# A nanobody against the tryptophan strand of a bacterial cytoplasmic protein

A tryptophan marks this site on the target, a bacterial cytoplasmic protein or perhaps one domain of it. It lies on a beta strand, among hydrophobic side chains and a few acidic ones. The structures here are computed, and every change in binding is a prediction, not a measurement.

Target: MSIHADPVKVAPQMYKALLENQRVRVLEARVKPGVTAPMHSHPGSVVYFLADSKAKFTFPDGKTEVIEAKAGHVMWFDHLAHSVEDLGTHEAHVLIIELKH

Starting nanobody: DVQLVESGGGLVQAGGSLRVSCAASGRSASSLAMGWFRQAPGKEREFVAAIDGNRGNTYYADSVKGRFTISRDSAKNTVYLQMNSLKPEDTAVYYCAASRFSWLPNPDEAERYAYWGQGTQVTVSS

This is the structural model for those sequences.
């Protein structure tokens, strides 16, 4: 049993598909301070931070991790499932480039 | 999931050198932040070195700076720890670890790493 919860379906107010083809899907994510995006999953992805961000990730096993990044930062996320709480003082704003292969 | 296998441990005289390797399996393993930790008998596991998956920035514990070098061969999905000027205090089991992410704000914290190898023994005799 794997978690396969599409962020666009479970949190449509926070995740918007900007582009999709057979190789990639590009999402724009916006999460307001103090708000939690409920549990959802991504394949391996490139994440581009459009604004300063501080977020608490909670994984299916209950473990947590805090990621803090400046606007302009780019990083790779291995495939994962998580919920995301914005711990920042401003809206978290990222592009997520999901790789389908 | 990522699987990590360390190799290259052994017995070496103080002042000598040794290179340990960590072969990573899994799609995109070369894109992950990876690190080395060590545990000596009767001590807690401690951070040694880390390398990120973004631009290959490296981080070192103070006790090994200038003596140890972490590097990555992305074509082989392998991370190396070159250990020079070894001291008896470096004797430990050396563990390779990998993050779910290409970059970590606190690469020296073991809880930041999702995947762990089983370790390779390094013994430095005086």

Numbering runs sequentially along each chain, not by an antibody scheme. Mutated residues are always the nanobody's, and the residues they touch are the target's. Each mutant is built on and compared with the baseline, the best design so far.

## The hydrophobic patch and the Trp76 strand

We begin with threonine in place of Ser28, tyrosine in place of Phe101 and histidine in place of Asn106. Ser28, in CDR1, rests on Trp76. In CDR3, Phe101 sits in a patch formed by Phe57, Ile67, Met75, Phe77 and Leu80, while Asn106 has no steady partner.

Predicted binding goes up, and this becomes the baseline. Thr28 keeps Trp76 and hydrogen-bonds to Asp78, Tyr101 trades Leu80 for a hydrogen bond to Glu65, and His106 grazes Glu68. Either new bond could help, but this mutant cannot separate them.

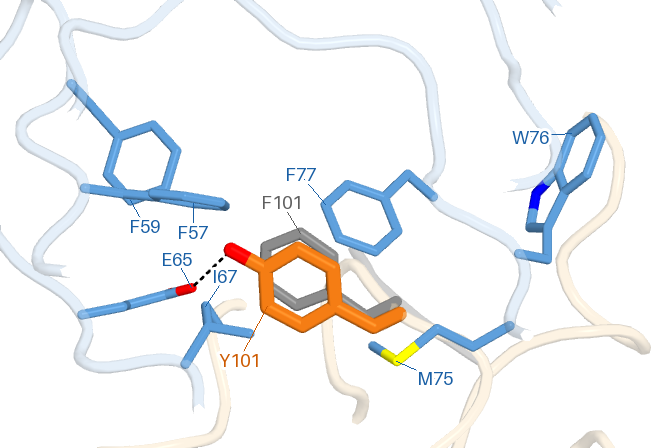
Tyrosine (orange) in place of Phe101 (gray), with target residues in blue, including Phe57, Glu65, Ile67, Met75 and Phe77. These views use one predicted model apiece and draw its polar contacts as dashes; the discussion ignores those that don't recur across predictions.

Next come proline in place of Arg27, lysine in place of Arg100 and lysine in place of Ser102. Arg27, in CDR1, has no steady contact. Arg100 lies against Phe59, forms a salt bridge with Glu65 and pairs backbones with Asp78. Ser102 nestles against Trp76, bonding to its backbone through both main chain and side chain.

The modelled complex is far less stable, with no reliable pose. Disturbing two CDR3 anchors together is a plausible cause.

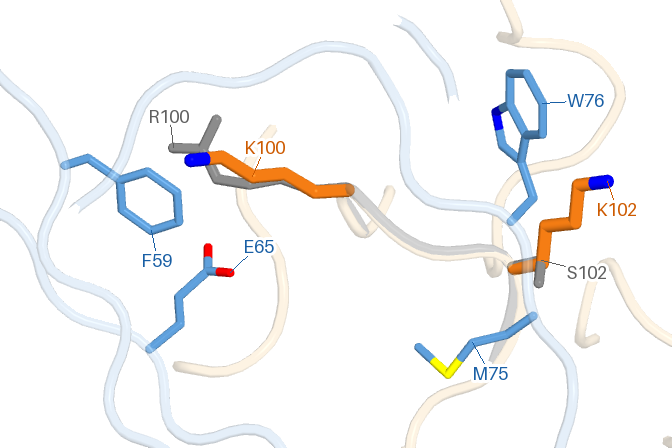
Lysines in place of Arg100 and Ser102, laid onto the baseline pose near Phe59, Glu65 and Trp76.

Now take proline in place of Ser102 alone, the residue bonded to Trp76. The predicted outcome is a large loss, and the binding geometry is uncertain. Proline has neither a backbone NH nor a hydroxyl, so it probably cannot reproduce serine's pairing with the strand.

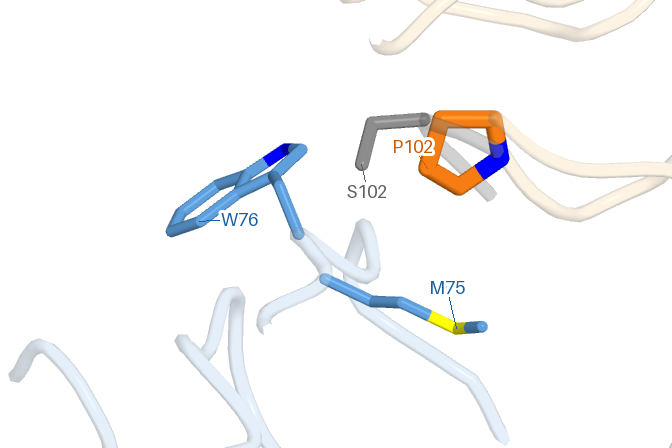
Proline in place of Ser102, beside Met75 and Trp76.

## The rim around Asp78 and Val74

This mutant has isoleucine in place of Thr28, phenylalanine in place of Leu32 and tyrosine in place of Ala114. Thr28 contacts Trp76 and Asp78, Leu32 in CDR1 brushes both, and Ala114 in CDR3 just reaches Glu65.

Computed binding goes down. Ile28 keeps Trp76 but cannot hydrogen-bond to Asp78, Phe32 presses against that acid, and Tyr114 finds no steady partner. Surrounding a carboxylate with greasy groups may be the cost.

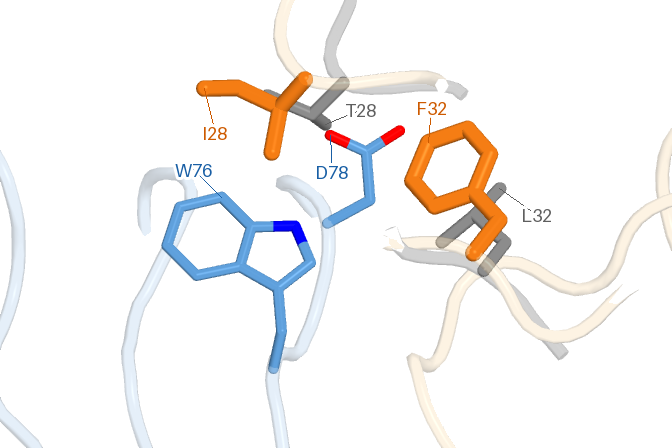
Isoleucine in place of Thr28 and phenylalanine in place of Leu32, with Trp76 and Asp78.

In CDR2, we have aspartate in place of Asn54, which hydrogen-bonds to the Val74 backbone. The complex is predicted to be less stable. Asp54 bonds to His73 instead. Asparagine's amide can donate to a backbone carbonyl and a carboxylate cannot, which may explain the loss.

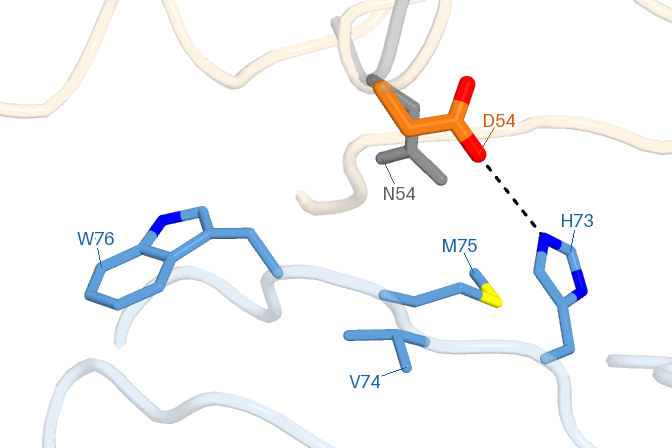
Aspartate in place of Asn54, near His73 and Val74.

Then comes threonine in place of Arg27, which has no lasting contact. The predicted result is an improvement, and the mutation is carried forward. Thr27 hydrogen-bonds to Asp78, while Thr28 comes away from Trp76. A short hydroxyl side chain may meet the acid more readily than a long, flexible arginine.

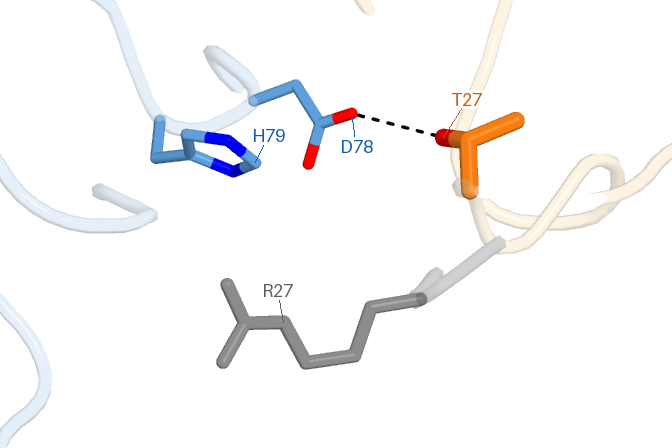
Threonine in place of Arg27, near Asp78 and His79.

## CDR3 between Glu65 and Trp76

Consider tyrosine in place of Arg100, phenylalanine in place of Tyr101 and proline in place of Ser102. The first two original residues bond to Glu65, and the serine pairs with Trp76.

Predicted binding drops sharply, without a dependable pose. Pro102 is very damaging by itself and could account for this, though both bonding partners of Glu65 are gone too.

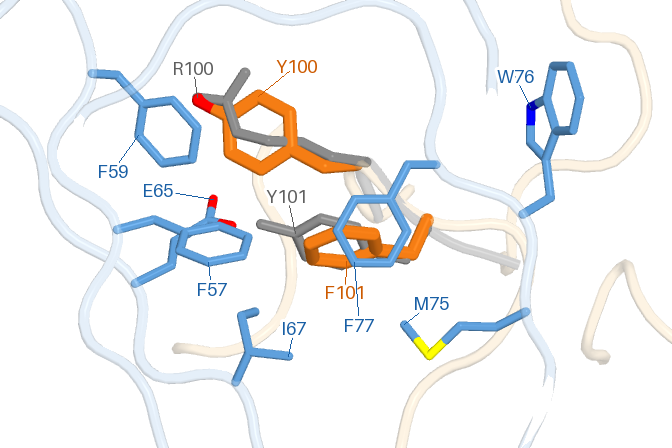
Tyrosine in place of Arg100 and phenylalanine in place of Tyr101, laid onto the baseline pose near Phe59, Glu65 and Phe77.

The next mutation is glutamate in place of Tyr101, whose ring fills the hydrophobic patch. The computed complex is much less stable, and its arrangement is unclear. A negative charge among nonpolar residues, close to Glu65, likely pays for both desolvation and repulsion.

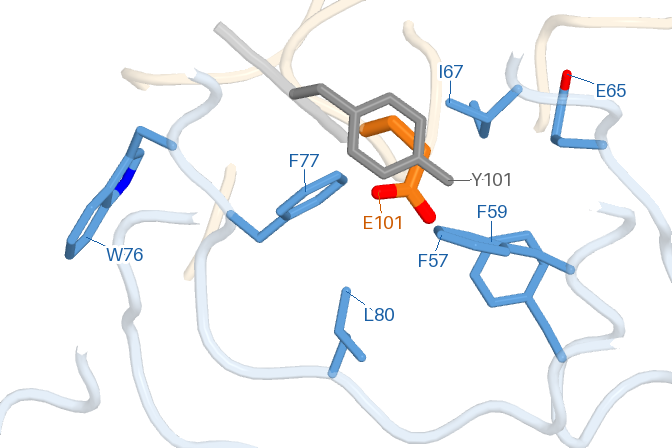
Glutamate in place of Tyr101, among Phe57, Glu65, Ile67 and Phe77.

Another mutant combines methionine in place of Tyr101, aspartate in place of Ser102 and asparagine in place of Arg112. Tyr101 holds the patch and Ser102 the strand, while Arg112 in CDR3 bonds to the Val66 backbone and forms a salt bridge with Glu68.

The expected outcome is a heavy loss, with no trustworthy pose. Losing a ring and shifting the charge toward negative at an acidic site could both contribute.

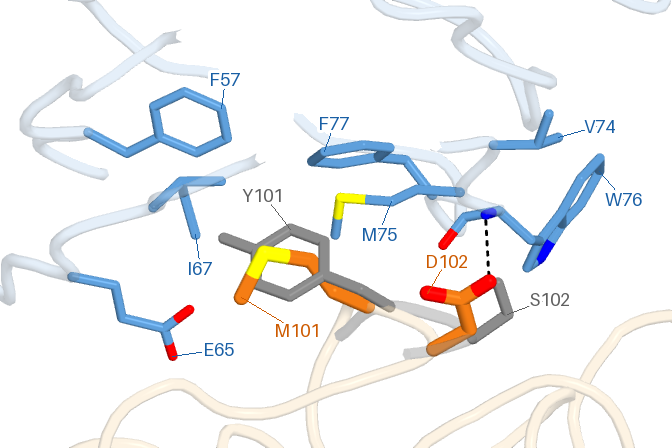
Methionine in place of Tyr101 and aspartate in place of Ser102, near Phe57, Glu65, Trp76 and Phe77.

Now we have lysine in place of Leu32, lysine in place of Arg100 and leucine in place of Trp103. Leu32 leans on Asp78, Arg100 engages Phe59, Glu65 and Asp78, and Trp103 covers His73 and Met75.

Modelled binding falls steeply. Lys32 forms a salt bridge with Asp78, Lys100 keeps only Glu65, and Leu103 retains the tryptophan's partners. The nanobody's Pro105 and His106 engage Glu68, but Thr27 loses Asp78 and Tyr101 loses Met75. The added contacts apparently cannot make up for a loosened core.

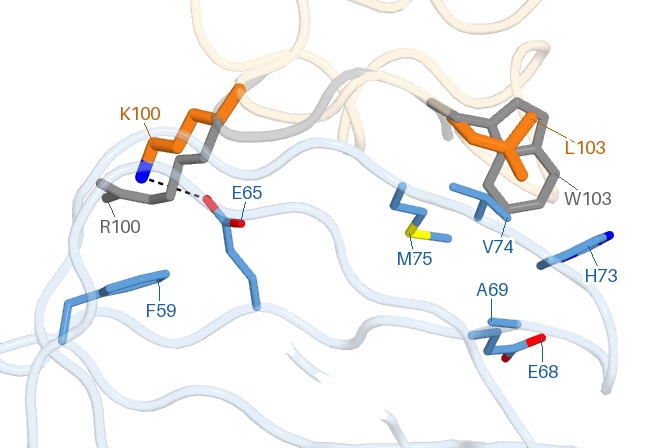
Lysine in place of Arg100 and leucine in place of Trp103, with Phe59, Glu65, His73 and Met75.

Take methionine in place of Arg100, asparagine in place of Tyr101 and glycine in place of Ser102, changing the stretch that grips Glu65, the patch and Trp76. The complex is predicted to be far less stable, and no convincing pose emerges. Charge, ring and hydroxyl vanish together, so the blame cannot be divided.

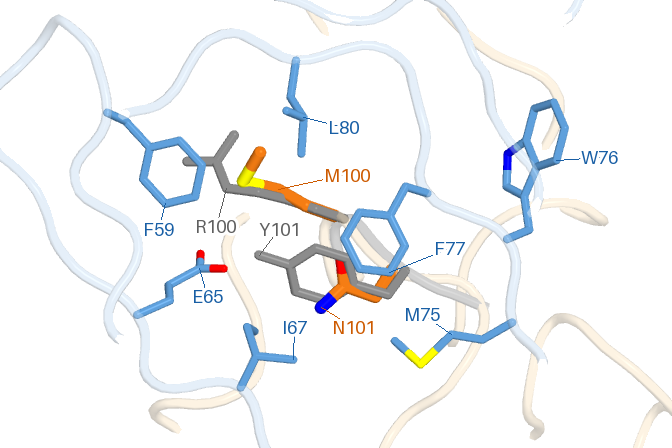
Methionine in place of Arg100 and asparagine in place of Tyr101, laid onto the baseline pose near Phe59, Glu65 and Phe77.

Here is tyrosine in place of Arg100 alone, at the position touching Phe59, Glu65 and Asp78. The computed result is a large loss. Tyr100 lies against Phe59 and Leu80 and keeps the backbone bond, but the salt bridge is gone. Thr27 also releases Asp78 as Thr28 returns to Trp76. Extra packing seems a poor substitute for the charge pair.

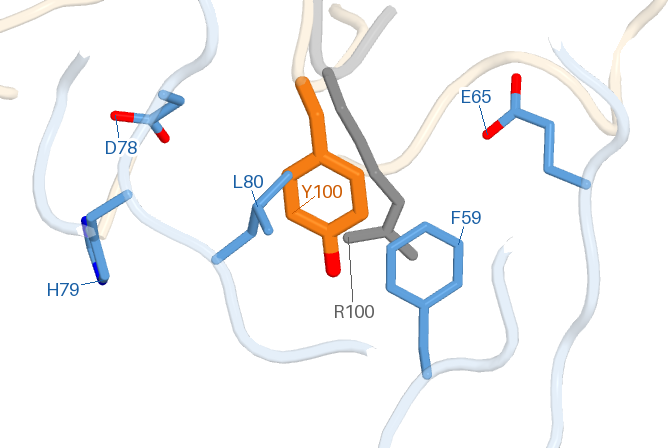
Tyrosine in place of Arg100, with Phe59, Glu65, Asp78 and Leu80.

## The Phe57 and Phe77 patch

Next is histidine in place of Tyr101, which spans the patch and bonds to Glu65. Predicted binding goes far down. His101 still bonds to Glu65 and touches Ile67, Met75 and Phe77, but it misses Phe57, and Arg100 loses its salt bridge. The smaller, more polar ring probably fills the patch poorly.

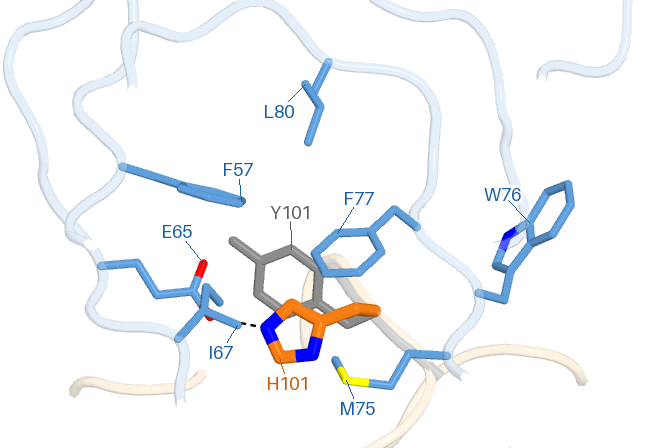
Histidine in place of Tyr101, among Phe57, Glu65, Ile67 and Phe77.

Phenylalanine in place of Tyr101 removes only the hydroxyl that bonds to Glu65. The modelled complex is less stable, though the drop is milder than with histidine. Phe101 covers the patch and regains Leu80. This suggests that the ring does much of the work and the hydroxyl adds to it.

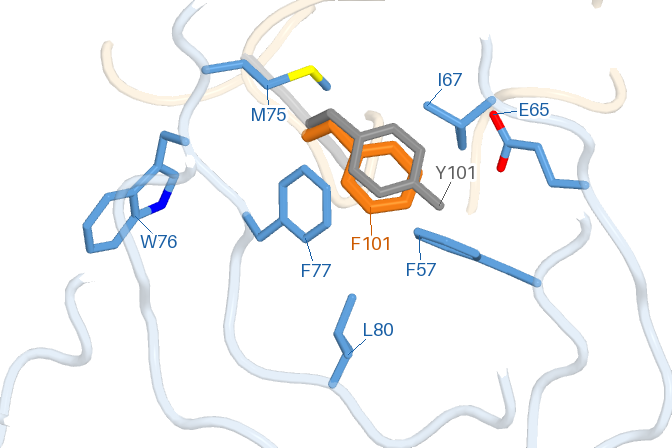
Phenylalanine in place of Tyr101, with Phe57, Glu65, Phe77 and Leu80.

Then come lysine in place of Arg100, leucine in place of Tyr101 and lysine in place of His106. The original arginine and tyrosine share Glu65 and the hydrophobic surface, while His106 skims Glu68.

The predicted outcome is a large loss. Lys100 bonds to the backbones of Asp78 and His79, Leu101 reaches only Met75 and Phe77, and Lys106 has no steady contact. Arg112 also loses Val66. An abandoned Glu65 and an underfilled patch are likely contributors.

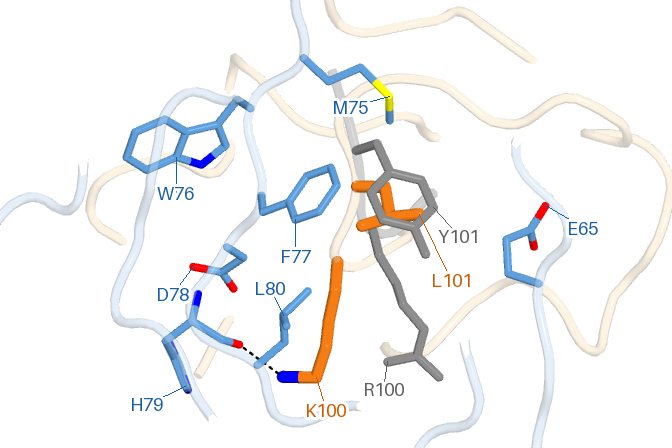
Lysine in place of Arg100 and leucine in place of Tyr101, near Glu65, Met75, Phe77 and His79.

## CDR1 beside Trp76

Here we have asparagine in place of Ser31, which only brushes Trp76. Computed binding goes up, and the mutation is kept. Asn31 touches Trp76 just as lightly, so the contacts do not explain the gain.

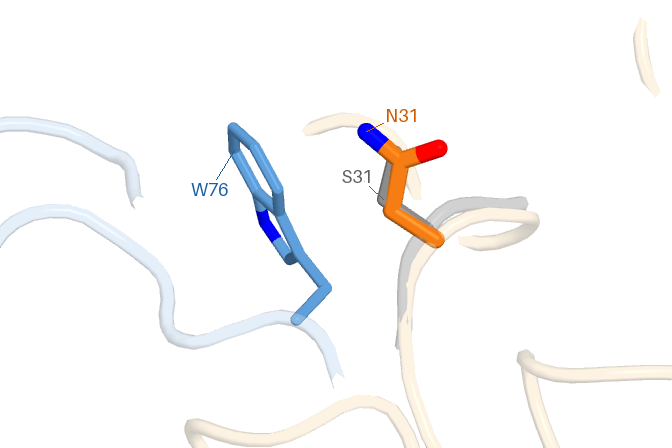
Asparagine in place of Ser31, beside Trp76.

## The whole interface

That mutant is the best overall, carrying Thr27, Thr28, Asn31, Tyr101 and His106. It is predicted to bind far better than the starting nanobody, and its modelled interface is well defined.

Final nanobody: DVQLVESGGGLVQAGGSLRVSCAASGTTASNLAMGWFRQAPGKEREFVAAIDGNRGNTYYADSVKGRFTISRDSAKNTVYLQMNSLKPEDTAVYYCAASRYSWLPHPDEAERYAYWGQGTQVTVSS

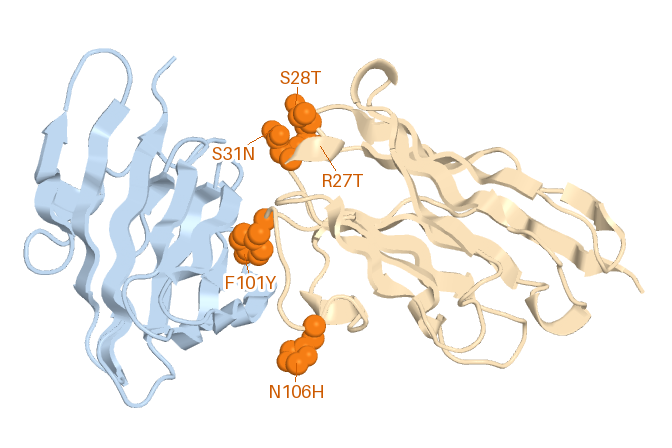
The final complex, with the target pale blue, the nanobody pale orange and side chains that differ from the start as orange spheres.

The predictions favor an interface carried by CDR3 positions 100 to 102. They prefer arginine at 100, to reach Glu65 while lying on Phe59, and tyrosine at 101, to fill the hydrophobic patch and bond to the same acid. At 102 they favor serine, paired with the Trp76 backbone. Trp103 and Arg112 extend the contact, though neither is tested alone.

Around the rim, they favor neutral hydrogen-bond donors: threonine at 27 for Asp78 and asparagine at 54 for the Val74 backbone. Asparagine at 31 is also preferred, for unclear reasons. They disfavor proline at 102, acids at 54 or 101, a smaller side chain at 101, and giving up a bond to Glu65 for extra hydrophobic contact.